# Tuning an antibody against a DUF1659 protein

The target was a small DUF1659 domain-containing protein from Weissella muntiaci, possibly a single domain of it.

Target sequence: MKIKLTQKQFDVIEAAKKTKVQKTLKNGKHEYVDATQLEAQRALAKFYINNRFGSEILLSEVMAVYEGRAVAEIMEEG

The binder was an antibody Fv, with VH and VL each numbered sequentially along its own chain.

Starting design: VH: QVQLVQSGAEVKKPGASVKVSCKASGYTDTDYNIHWVRQAPGQGLEWIGKIAYGSGKTHFNQKFEDRATLTVDRSTSTVYMELSSLRSEDTAVYYCAKLLENGSDYWGQGTTVTVSS VL: DIQMTQSPSSLSASVGDRVTITCRTSGNVEVFLAWYQQKPGKAPKLLIYNAEDLADAVPSRFSGSGSGTDYTLTISSLQPEDFATYYCQHFHYIPPTFGGGTKVEIK

The two are predicted to dock like this:
């Protein structure tokens, strides 16, 4: 299955794969680690809710591309 | 202020159609969806479908796809939901809504549609 | 379609009580679950989205948790204005579907 995306939309999905989250250590200090899949999906859903993908793209399509279940077809803007 | 104002109550006979309007105000011309949700008396909520305001692209609950039509008139900032071949089971309050935008939602006041012989 | 099962269907509680409502889904909705409050004669109001994120202007006594198929809404200290019906809703797939509701009554 192919999903048509602009380069900007695709870049948001790829950036979500590299999400880092803050973890609080026992001593109260903080460390940044790679997000779990669920944590990254929450971040991606916030981008979706904030209309970073436009109203025509479905959340299930965004997640299909994120998870590798669909292939992004990059569209030319214009 | 973001506001969705719906048309008034309707009484219809089985087999008729109803067309409910939902006028948006307080919006800039942005890319967003308007959802339609109904609630039968004493029952829960049921999603009918949505329309992208800018493009007019629609998605439907398969249950309604053969009977529901969603359209947009951008000149009046109004979205319409038409439901045809009405049955008594279609008696409900029908809401238009802008859902899950920036951690918020906006709902119309609801339109009561009563289907009786 | 994803079926949404809420528990309990109704409950009575006193002001100040901790109230917990659960929502189970028939399929994995990951974290794409919302909670709504509805008072009689009114449209629903968003409380929680993405399972745990508080909507704008919602009091901090409301919280959400869960992932996959099991989700919880908690009211840490029930207030008189909290009597209402509460609905969960997934928004992962078309169609988004709602739970059957939980009516919360104040004693």
């Amino acid at each position: 299955m192919k999903i048509k995306l602009t380069q900007k939309q695709f870049d948001v999905i790829e950036a979500a794969k590299k999400t880092k989250v803050q973890k609080t250590l026992k001593n109260g200090k903080h460390e940044y680690v790679d997000a779990t899949q669920l944590e990254a999906q929450r971040a991606l859903a916030k981008f979706y809710i904030n209309n970073r993908f436009g109203s025509e793209i479905l959340l299930s399509e965004v997640m299909a591309v994120y998870e590798g279940r669909a292939v992004a077809e990059i569209m030319e803007e214009g | 202020q973001v506001q969705l104002v719906q048309s008034g109550a309707e009484v219809k006979k089985p087999g008729a159609s109803v067309k409910v309007s939902c006028k948006a105000s307080g919006y800039t011309d942005t890319d967003y969806n308007i959802h339609w949700v109904r609630q039968a008396p004493g029952q829960g909520l049921e999603w009918i479908g949505k329309i992208a305001y800018g493009s007019g692209k629609t998605h439907f609950n398969q249950k309604f796809e053969d009977r529901a039509t969603l359209t947009v008139d951008r000149s009046t900032s109004t979205v319409y939901m038409e439901l045809s071949s009405l049955r008594s089971e279609d008696t409900a309050v029908y809401y238009c809504a802008k859902l899950l935008e920036n951690g918020s939602d906006y709902w119309g006041q609801g339109t009561t549609v009563t289907v009786s012989s | 379609d994803i079926q949404m099962t809420q528990s309990p269907s109704s409950l009575s509680a006193s002001v100040g009580d901790r109230v917990t409502i659960t929502c189970r889904t028939s399929g994995n909705v990951e974290v794409f679950l919302a909670w709504y409050q509805q008072k009689p004669g009114k449209a629903p109001k968003l409380l929680i989205y993405n399972a745990e994120d508080l909507a704008d202007a919602v009091p901090s006594r409301f919280s959400g948790s869960g992932s996959g198929t099991d989700y919880t809404l908690t009211i840490s200290s029930l207030q008189p204005e909290d009597f209402a019906t509460y609905y969960c809703q997934h928004f992962h797939y078309i169609p988004p579907t709602f739970g059957g509701g939980t009516k919360v009554e104040i004693k």

The site on the target took in a helical stretch from Leu38 to Asn50, a loop bearing Ser55, Glu56 and Leu58, and another helical stretch including Leu59, Ser60 and Met63. Charged side chains such as Arg42, Lys46 and Glu67 lay among the hydrophobic ones.

Every structure here was computed, and every effect came from comparing predicted interfaces, not from measurement. Each trial was made on the best design so far, called the baseline.

## Trial 1: VH Asp33 and Ile101, VL Tyr50 and Asn91

Here aspartate in place of VH Asn33, isoleucine in place of VH Glu101, tyrosine in place of VL Asn50 and asparagine in place of VL Phe91 lowered predicted binding. Asn33 had hydrogen-bonded to the backbone of target Ser55, and Phe91 had rested against target Leu59, while the other two only grazed the site. The variant could not be placed reliably, so its contacts were unknown, though losing either interaction could have hurt. The starting design remained the baseline.

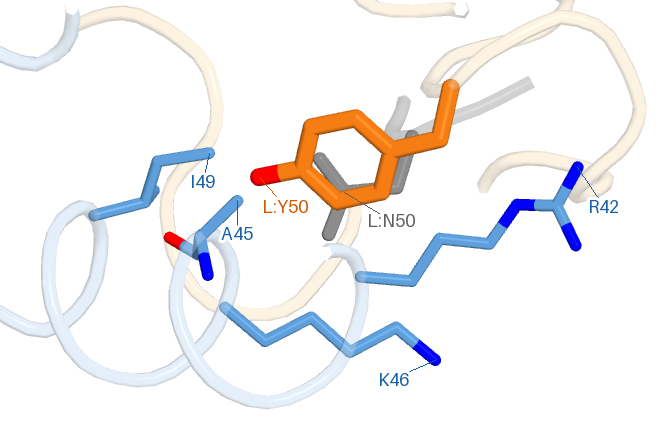
Tyrosine in place of VL Asn50 near target Arg42, Ala45, Lys46 and Ile49, with the old side chain gray, the new one orange and target residues blue. Throughout, dashed lines are the polar contacts of just the one model drawn; the text follows the consensus of the predictions, so the two can differ.

## Trial 2: VL Tyr91

One would expect the variant with tyrosine in place of VL Phe91 to bind more weakly than the baseline. Tyrosine only added a hydroxyl to the CDR-L3 ring lying against target Leu59, yet no trustworthy complex emerged. The contacts did not explain why, and the substitution was set aside.

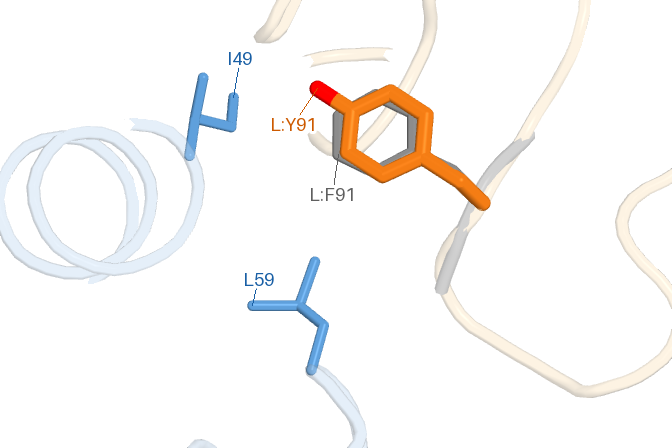
Tyrosine in place of VL Phe91, with target Ile49 and Leu59.

## Trial 3: VH Asn103, VL Gln30, Tyr31 and Trp53

With asparagine in place of VH Gly103, glutamine in place of VL Glu30, tyrosine in place of VL Val31 and tryptophan in place of VL Asp53, predicted affinity fell. Gly103 had skimmed target Ile49, Glu30 had hydrogen-bonded to target Gln41, and Val31 had leaned on target Arg42. Tryptophan could not replace the salt bridge from Asp53 to target Lys46, a plausible cost, but the new arrangement was too uncertain to assign blame.

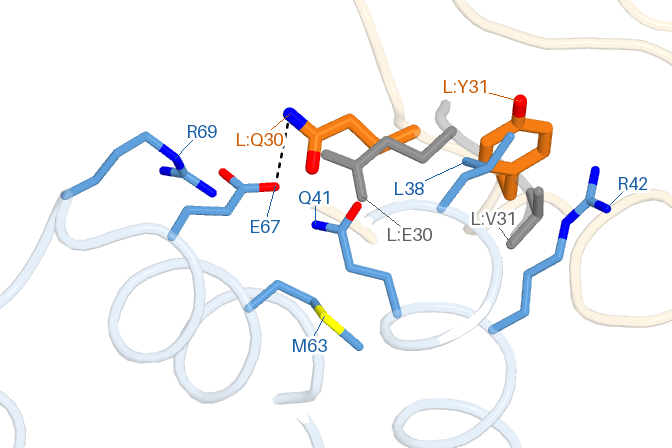
Glutamine in place of VL Glu30 and tyrosine in place of VL Val31, with target Leu38, Gln41, Arg42, Met63, Glu67 and Arg69.

## Trial 4: VH Asp100, VL Lys50

Aspartate in place of VH Leu100 and lysine in place of VL Asn50 were evaluated together, and the result was a looser predicted binder than the baseline. Both original residues had brushed target Ile49, and Asn50 also lay near target Arg42 and Lys46. The new side chains could not be located with confidence, but an acid beside isoleucine and a lysine among positive charges both seemed poor matches.

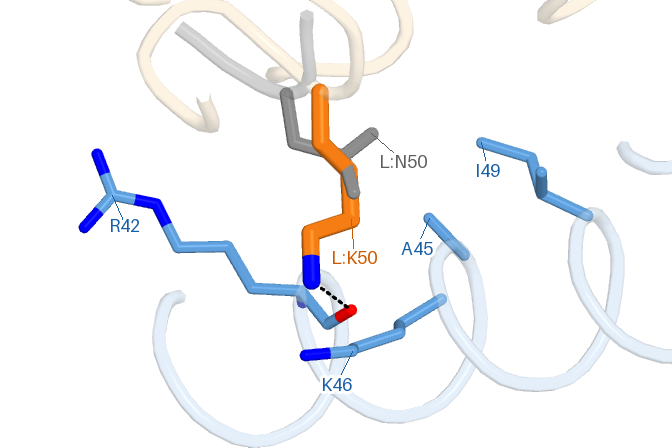
Lysine in place of VL Asn50, with target Arg42, Ala45, Lys46 and Ile49.

## Trial 5: VH Ala32, VL Pro94

Given alanine in place of VH Tyr32 and proline in place of VL Ile94, the binder was predicted to bind less strongly. Tyr32 had made slight contact with target Ser55, while Ile94 had packed against target Leu58. Proline may have reduced that hydrophobic contact or bent CDR-L3, though the model offered no dependable geometry to check.

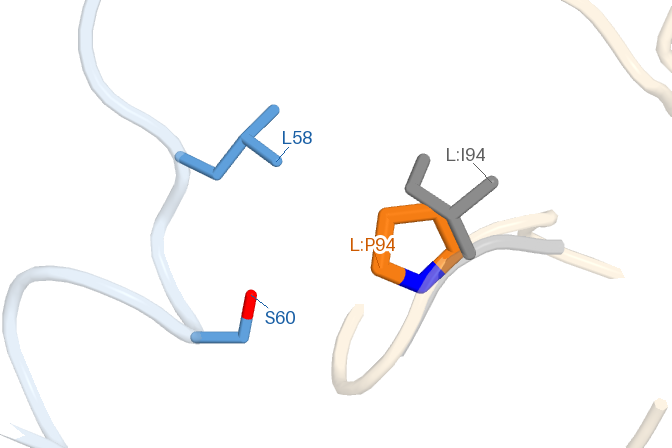
Proline in place of VL Ile94, with target Leu58 and Ser60.

## Trial 6: VH Gly100, VL Asp31

Here glycine in place of VH Leu100 and aspartate in place of VL Val31 weakened computed binding. Glycine removed the side chain near target Ile49. Aspartate might have paired with target Arg42, where valine had rested, but the complex was too doubtful to show it. Complementary charge was not enough in this combination.

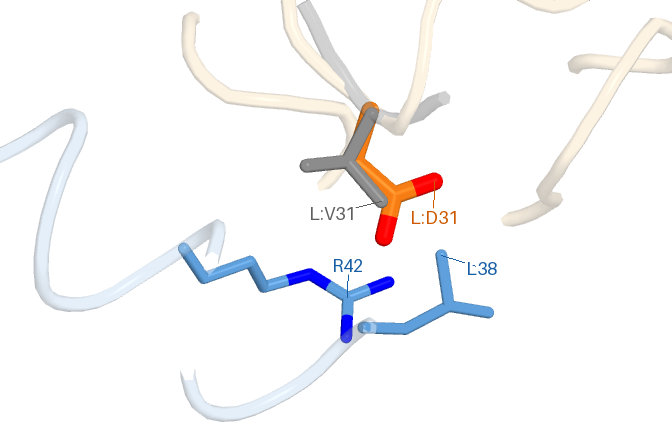
Aspartate in place of VL Val31, laid onto the baseline's pose, with target Leu38 and Arg42.

## Trial 7: VH Thr103, VL Asp50, Gln91 and Asn93

One would expect a variant with threonine in place of VH Gly103, aspartate in place of VL Asn50, glutamine in place of VL Phe91 and asparagine in place of VL Tyr93 to hold the target more weakly. Only Phe91 had made a substantial contact, and a polar amide probably suited target Leu59 less well than a ring. With no settled binding mode, the four effects could not be separated.

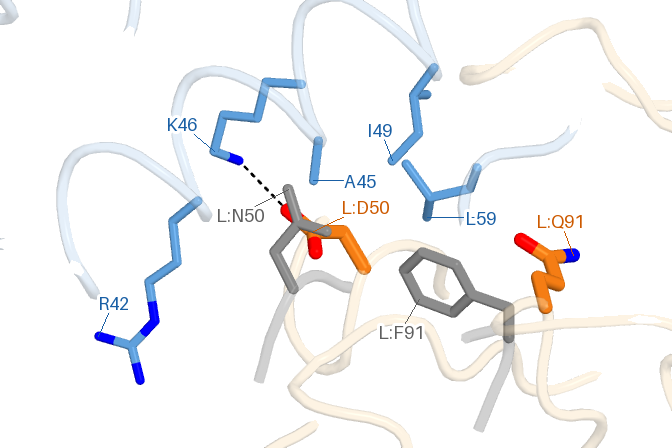
Aspartate in place of VL Asn50 and glutamine in place of VL Phe91, with target Arg42, Ala45, Lys46, Ile49 and Leu59.

## Trial 8: VH Arg55, VL Ile32

When the binder carried arginine in place of VH Ser55 and isoleucine in place of VL Phe32, its predicted affinity dropped. The serine had hydrogen-bonded to target Glu56, and the phenylalanine had spanned target Gln41, Ala45, Leu59 and Met63. Isoleucine may have been too small to cover both helical stretches, although the variant's position stayed unclear and arginine could have contributed.

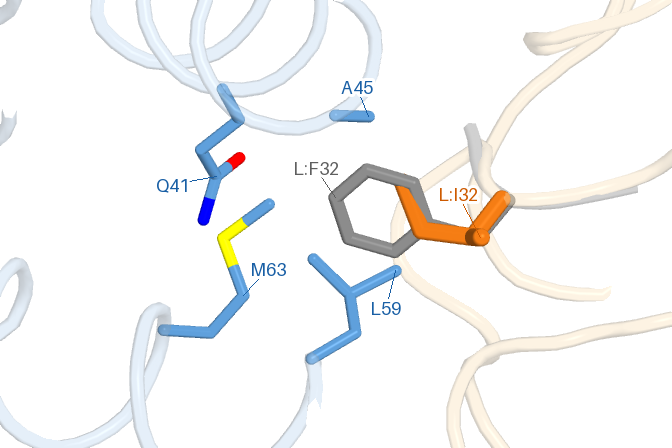
Isoleucine in place of VL Phe32, with target Gln41, Ala45, Leu59 and Met63.

## Trial 9: VH Asn52, His57, Phe59 and Leu101

This trial evaluated asparagine in place of VH Ala52, histidine in place of VH Lys57, phenylalanine in place of VH His59 and leucine in place of VH Glu101, and the modelled binder was looser than the baseline. Lys57 had lain against target Glu56 and His59 against target Leu58, with the other two at the fringe. Removing a positive charge beside the glutamate may have mattered, but there was no credible new interface to inspect.

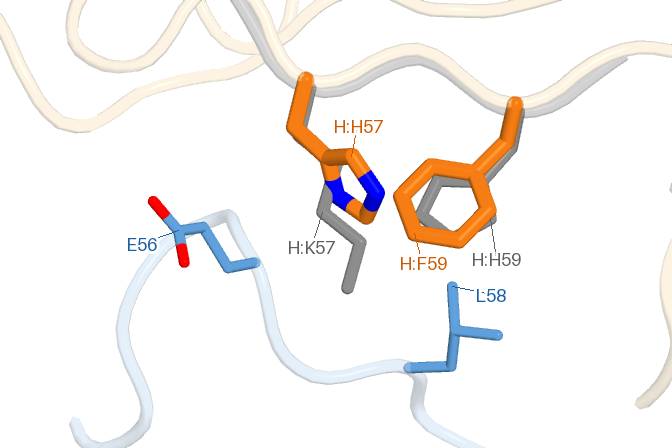
Phenylalanine in place of VH His59 and histidine in place of VH Lys57, laid onto the baseline's pose, with target Glu56 and Leu58.

## Trial 10: VL Tyr50 and Val94

Edited to have tyrosine in place of VL Asn50 and valine in place of VL Ile94, the binder was expected to bind less strongly. Tyrosine might have crowded the target helix that asparagine had only brushed, and valine offered target Leu58 one carbon less. Both remained guesses, since the docking was unreliable.

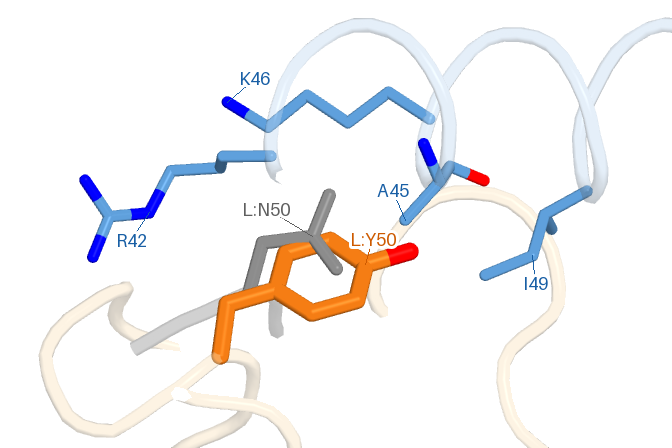
Tyrosine in place of VL Asn50, with target Arg42, Ala45, Lys46 and Ile49.

## Trial 11: VH Ile50 and Asn52

Here isoleucine in place of VH Lys50 and asparagine in place of VH Ala52 reduced predicted binding. In CDR-H2, Lys50 had just reached target Leu58, and Ala52 target Ser55 and Glu56. Such light contacts did not explain why the variant lost a well-defined fit.

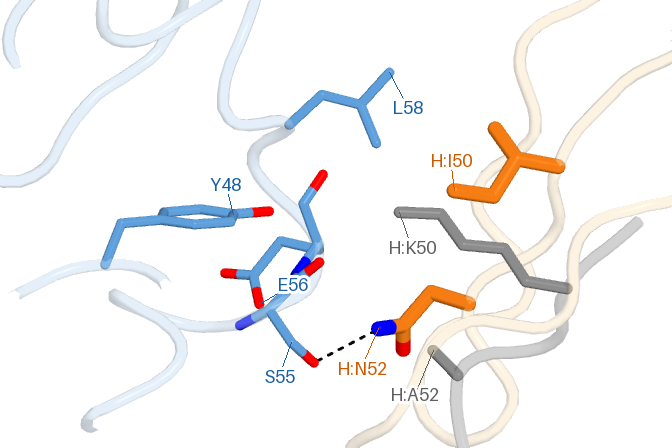
Asparagine in place of VH Ala52 and isoleucine in place of VH Lys50, with target Tyr48, Ser55, Glu56 and Leu58.

## Trial 12: VH Gly31, Ile33 and Thr100, VL Ala93

One would expect glycine in place of VH Asp31, isoleucine in place of VH Asn33, threonine in place of VH Leu100 and alanine in place of VL Tyr93 to give weaker binding. Asp31 and Asn33 had tied CDR-H1 to the target loop through hydrogen bonds to Asn51 and Ser55, whereas Leu100 and Tyr93 were peripheral. Neither glycine nor isoleucine has a hydrogen-bonding side chain, which perhaps left the loop unanchored in this poorly defined complex.

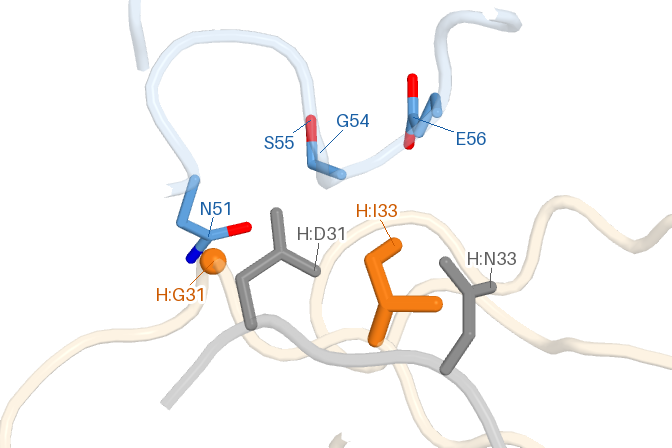
Glycine in place of VH Asp31 and isoleucine in place of VH Asn33, with target Asn51, Gly54, Ser55 and Glu56.

## Trial 13: VL Phe31

With phenylalanine in place of VL Val31, computed affinity fell, and the model could not seat the antibody convincingly. Valine had fitted against target Arg42. Tyrosine and aspartate here had also appeared in weaker predicted binders, suggesting a preference for a compact, nonpolar side chain, though only phenylalanine was tested alone.

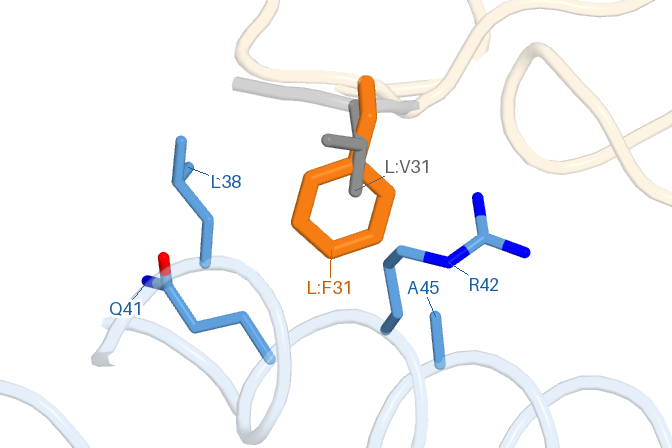
Phenylalanine in place of VL Val31, with target Leu38, Gln41, Arg42 and Ala45.

## Trial 14: VL Leu92 and Asp93

Leucine in place of VL His92 and aspartate in place of VL Tyr93 were evaluated together, and the result was a tighter predicted binder than the baseline. His92 had packed against target Met63, and Tyr93 had scarcely reached target Ser60. Now both new residues lay against Ser60, Leu92 making a backbone-to-backbone hydrogen bond with it and Asp93 adding another hydrogen bond.

A short carboxylate is a good partner for serine, and this closer fit probably outweighed the lost methionine contact. Neither substitution was tested alone, and both entered the new baseline.

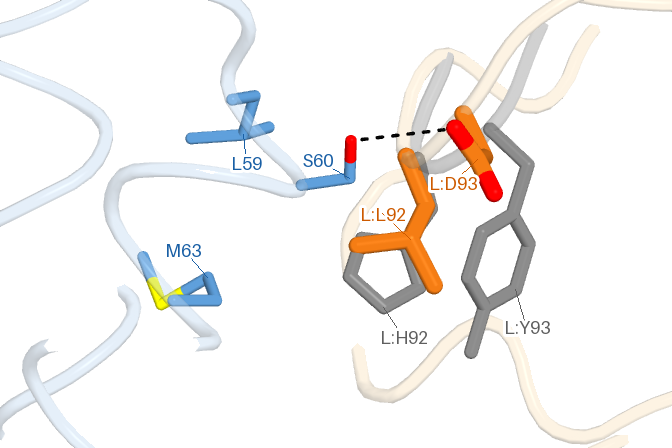
Leucine in place of VL His92 and aspartate in place of VL Tyr93, with target Leu59, Ser60 and Met63.

## Trial 15: VH Phe100 and Phe102, VL Leu52 and Leu94

Given phenylalanine in place of both VH Leu100 and VH Asn102, and leucine in place of both VL Glu52 and VL Ile94, the binder was predicted to bind less strongly. In the baseline, Leu100 packed against target Ile49 with Asn102 nearby, Glu52 formed a salt bridge with target Arg42, and Ile94 met target Leu58. Two new rings may have crowded CDR-H3, but the fit was too uncertain to single out a cause. The baseline stood.

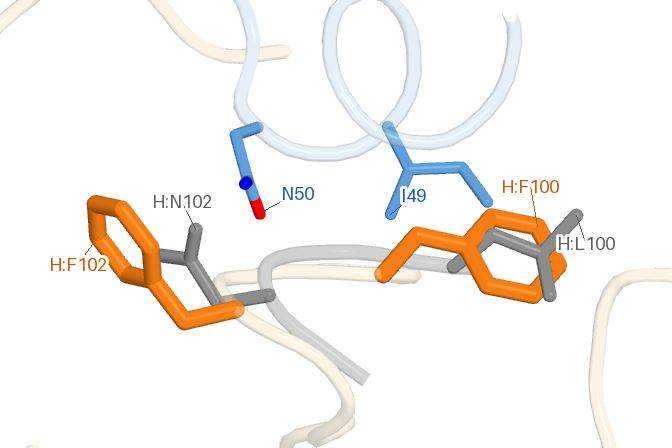
Phenylalanine in place of both VH Asn102 and VH Leu100, with target Ile49 and Asn50.

## Trial 16: VL Tyr30

Here tyrosine in place of VL Glu30 raised predicted binding by a large margin. The glutamate had hydrogen-bonded to target Gln41 but sat close to the like charge of target Glu67. Tyrosine packed across target Gln41, Met63 and Glu67, and hydrogen-bonded to Glu67. It probably helped by both removing repulsion and adding a broad contact surface.

Nearby, VL Val31 took over from VL Phe32 in touching target Gln41, VL Asn50 settled against target Ala45, and VL Phe91 reached target Tyr48. Tyr30 joined the baseline.

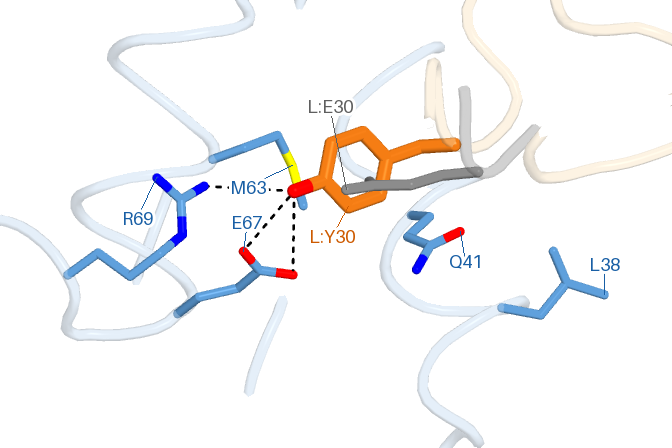
Tyrosine in place of VL Glu30, with target Leu38, Gln41, Met63, Glu67 and Arg69.

## Trial 17: VH His54, VL Arg52, Tyr91 and Tyr96

One would expect the variant with histidine in place of VH Gly54, arginine in place of VL Glu52, tyrosine in place of VL Phe91 and tyrosine in place of VL Pro96 to bind more tightly than the baseline. Tyr91 kept the contacts with target Tyr48 and Leu59 but lost Ile49. Tyr96 newly brushed target Tyr48 and Leu58, while His54 had no consistent contact. Arg52 still packed against target Arg42, but traded a salt bridge for neighboring positive charges.

VL Asn50 gained a hydrogen bond to the backbone of target Ala45 and packing against Ile49, while VH Asp31 lost its bond to the backbone of target Ser55. These mixed changes did not clearly explain the gain. Tyr91 alone had lowered predicted binding in trial 2, so its effect either depended on context or was outweighed. All four substitutions were kept.

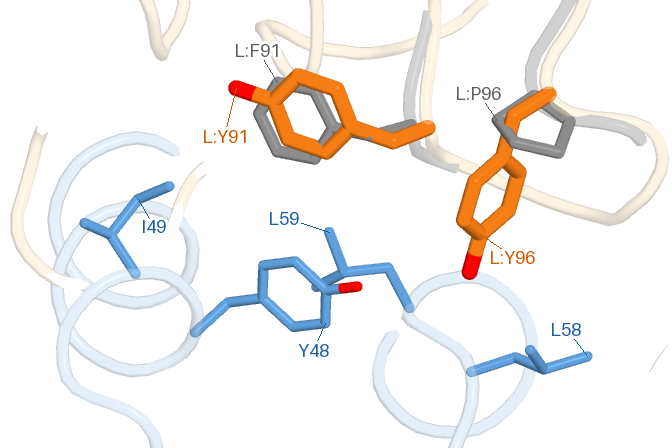
Tyrosine in place of both VL Phe91 and VL Pro96, with target Tyr48, Ile49, Leu58 and Leu59.

## The resulting design

The best design overall came from trial 17 and carried VH His54 with VL Tyr30, Arg52, Tyr91, Leu92, Asp93 and Tyr96. Its interface was modelled with confidence, and its predicted binding was far better than at the start.

Final design: VH: QVQLVQSGAEVKKPGASVKVSCKASGYTDTDYNIHWVRQAPGQGLEWIGKIAYHSGKTHFNQKFEDRATLTVDRSTSTVYMELSSLRSEDTAVYYCAKLLENGSDYWGQGTTVTVSS VL: DIQMTQSPSSLSASVGDRVTITCRTSGNVYVFLAWYQQKPGKAPKLLIYNARDLADAVPSRFSGSGSGTDYTLTISSLQPEDFATYYCQHYLDIPYTFGGGTKVEIK

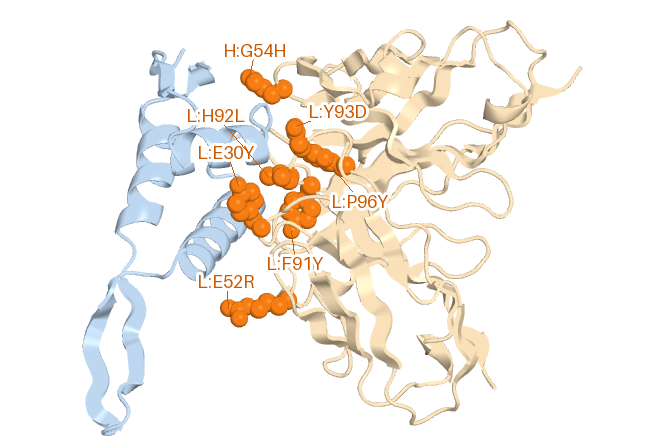
The whole final complex, with the target pale blue, the binder pale orange and side chains that differ from the start as orange spheres.

## What this target wants from a binder

The predictions most clearly favored tyrosine at VL 30, covering target Gln41 and Met63 and hydrogen-bonding to Glu67. They also favored VL Leu92 and Asp93 as a pair at target Ser60. The hydrophobic center was served by rings at VL 32 and 91 against target Leu59, VL Ile94 against Leu58, and VH Leu100 and VL Tyr49 against Ile49.

The best models kept polar partners around that center: VH Asp31 and Asn33 at the target loop, VH Ser55 and Lys57 at target Glu56, VL Asn50 at the Ala45 backbone, and VL Asp53 at Lys46. The evidence for these was softer, since they were only ever changed alongside other positions.

The predictions argued against an acid at VL 30 and a bulky ring at VL 31, and more tentatively against nonaromatic residues at VL 32 and 91. The salt bridge to target Arg42 appeared dispensable, at least in the combination that replaced it.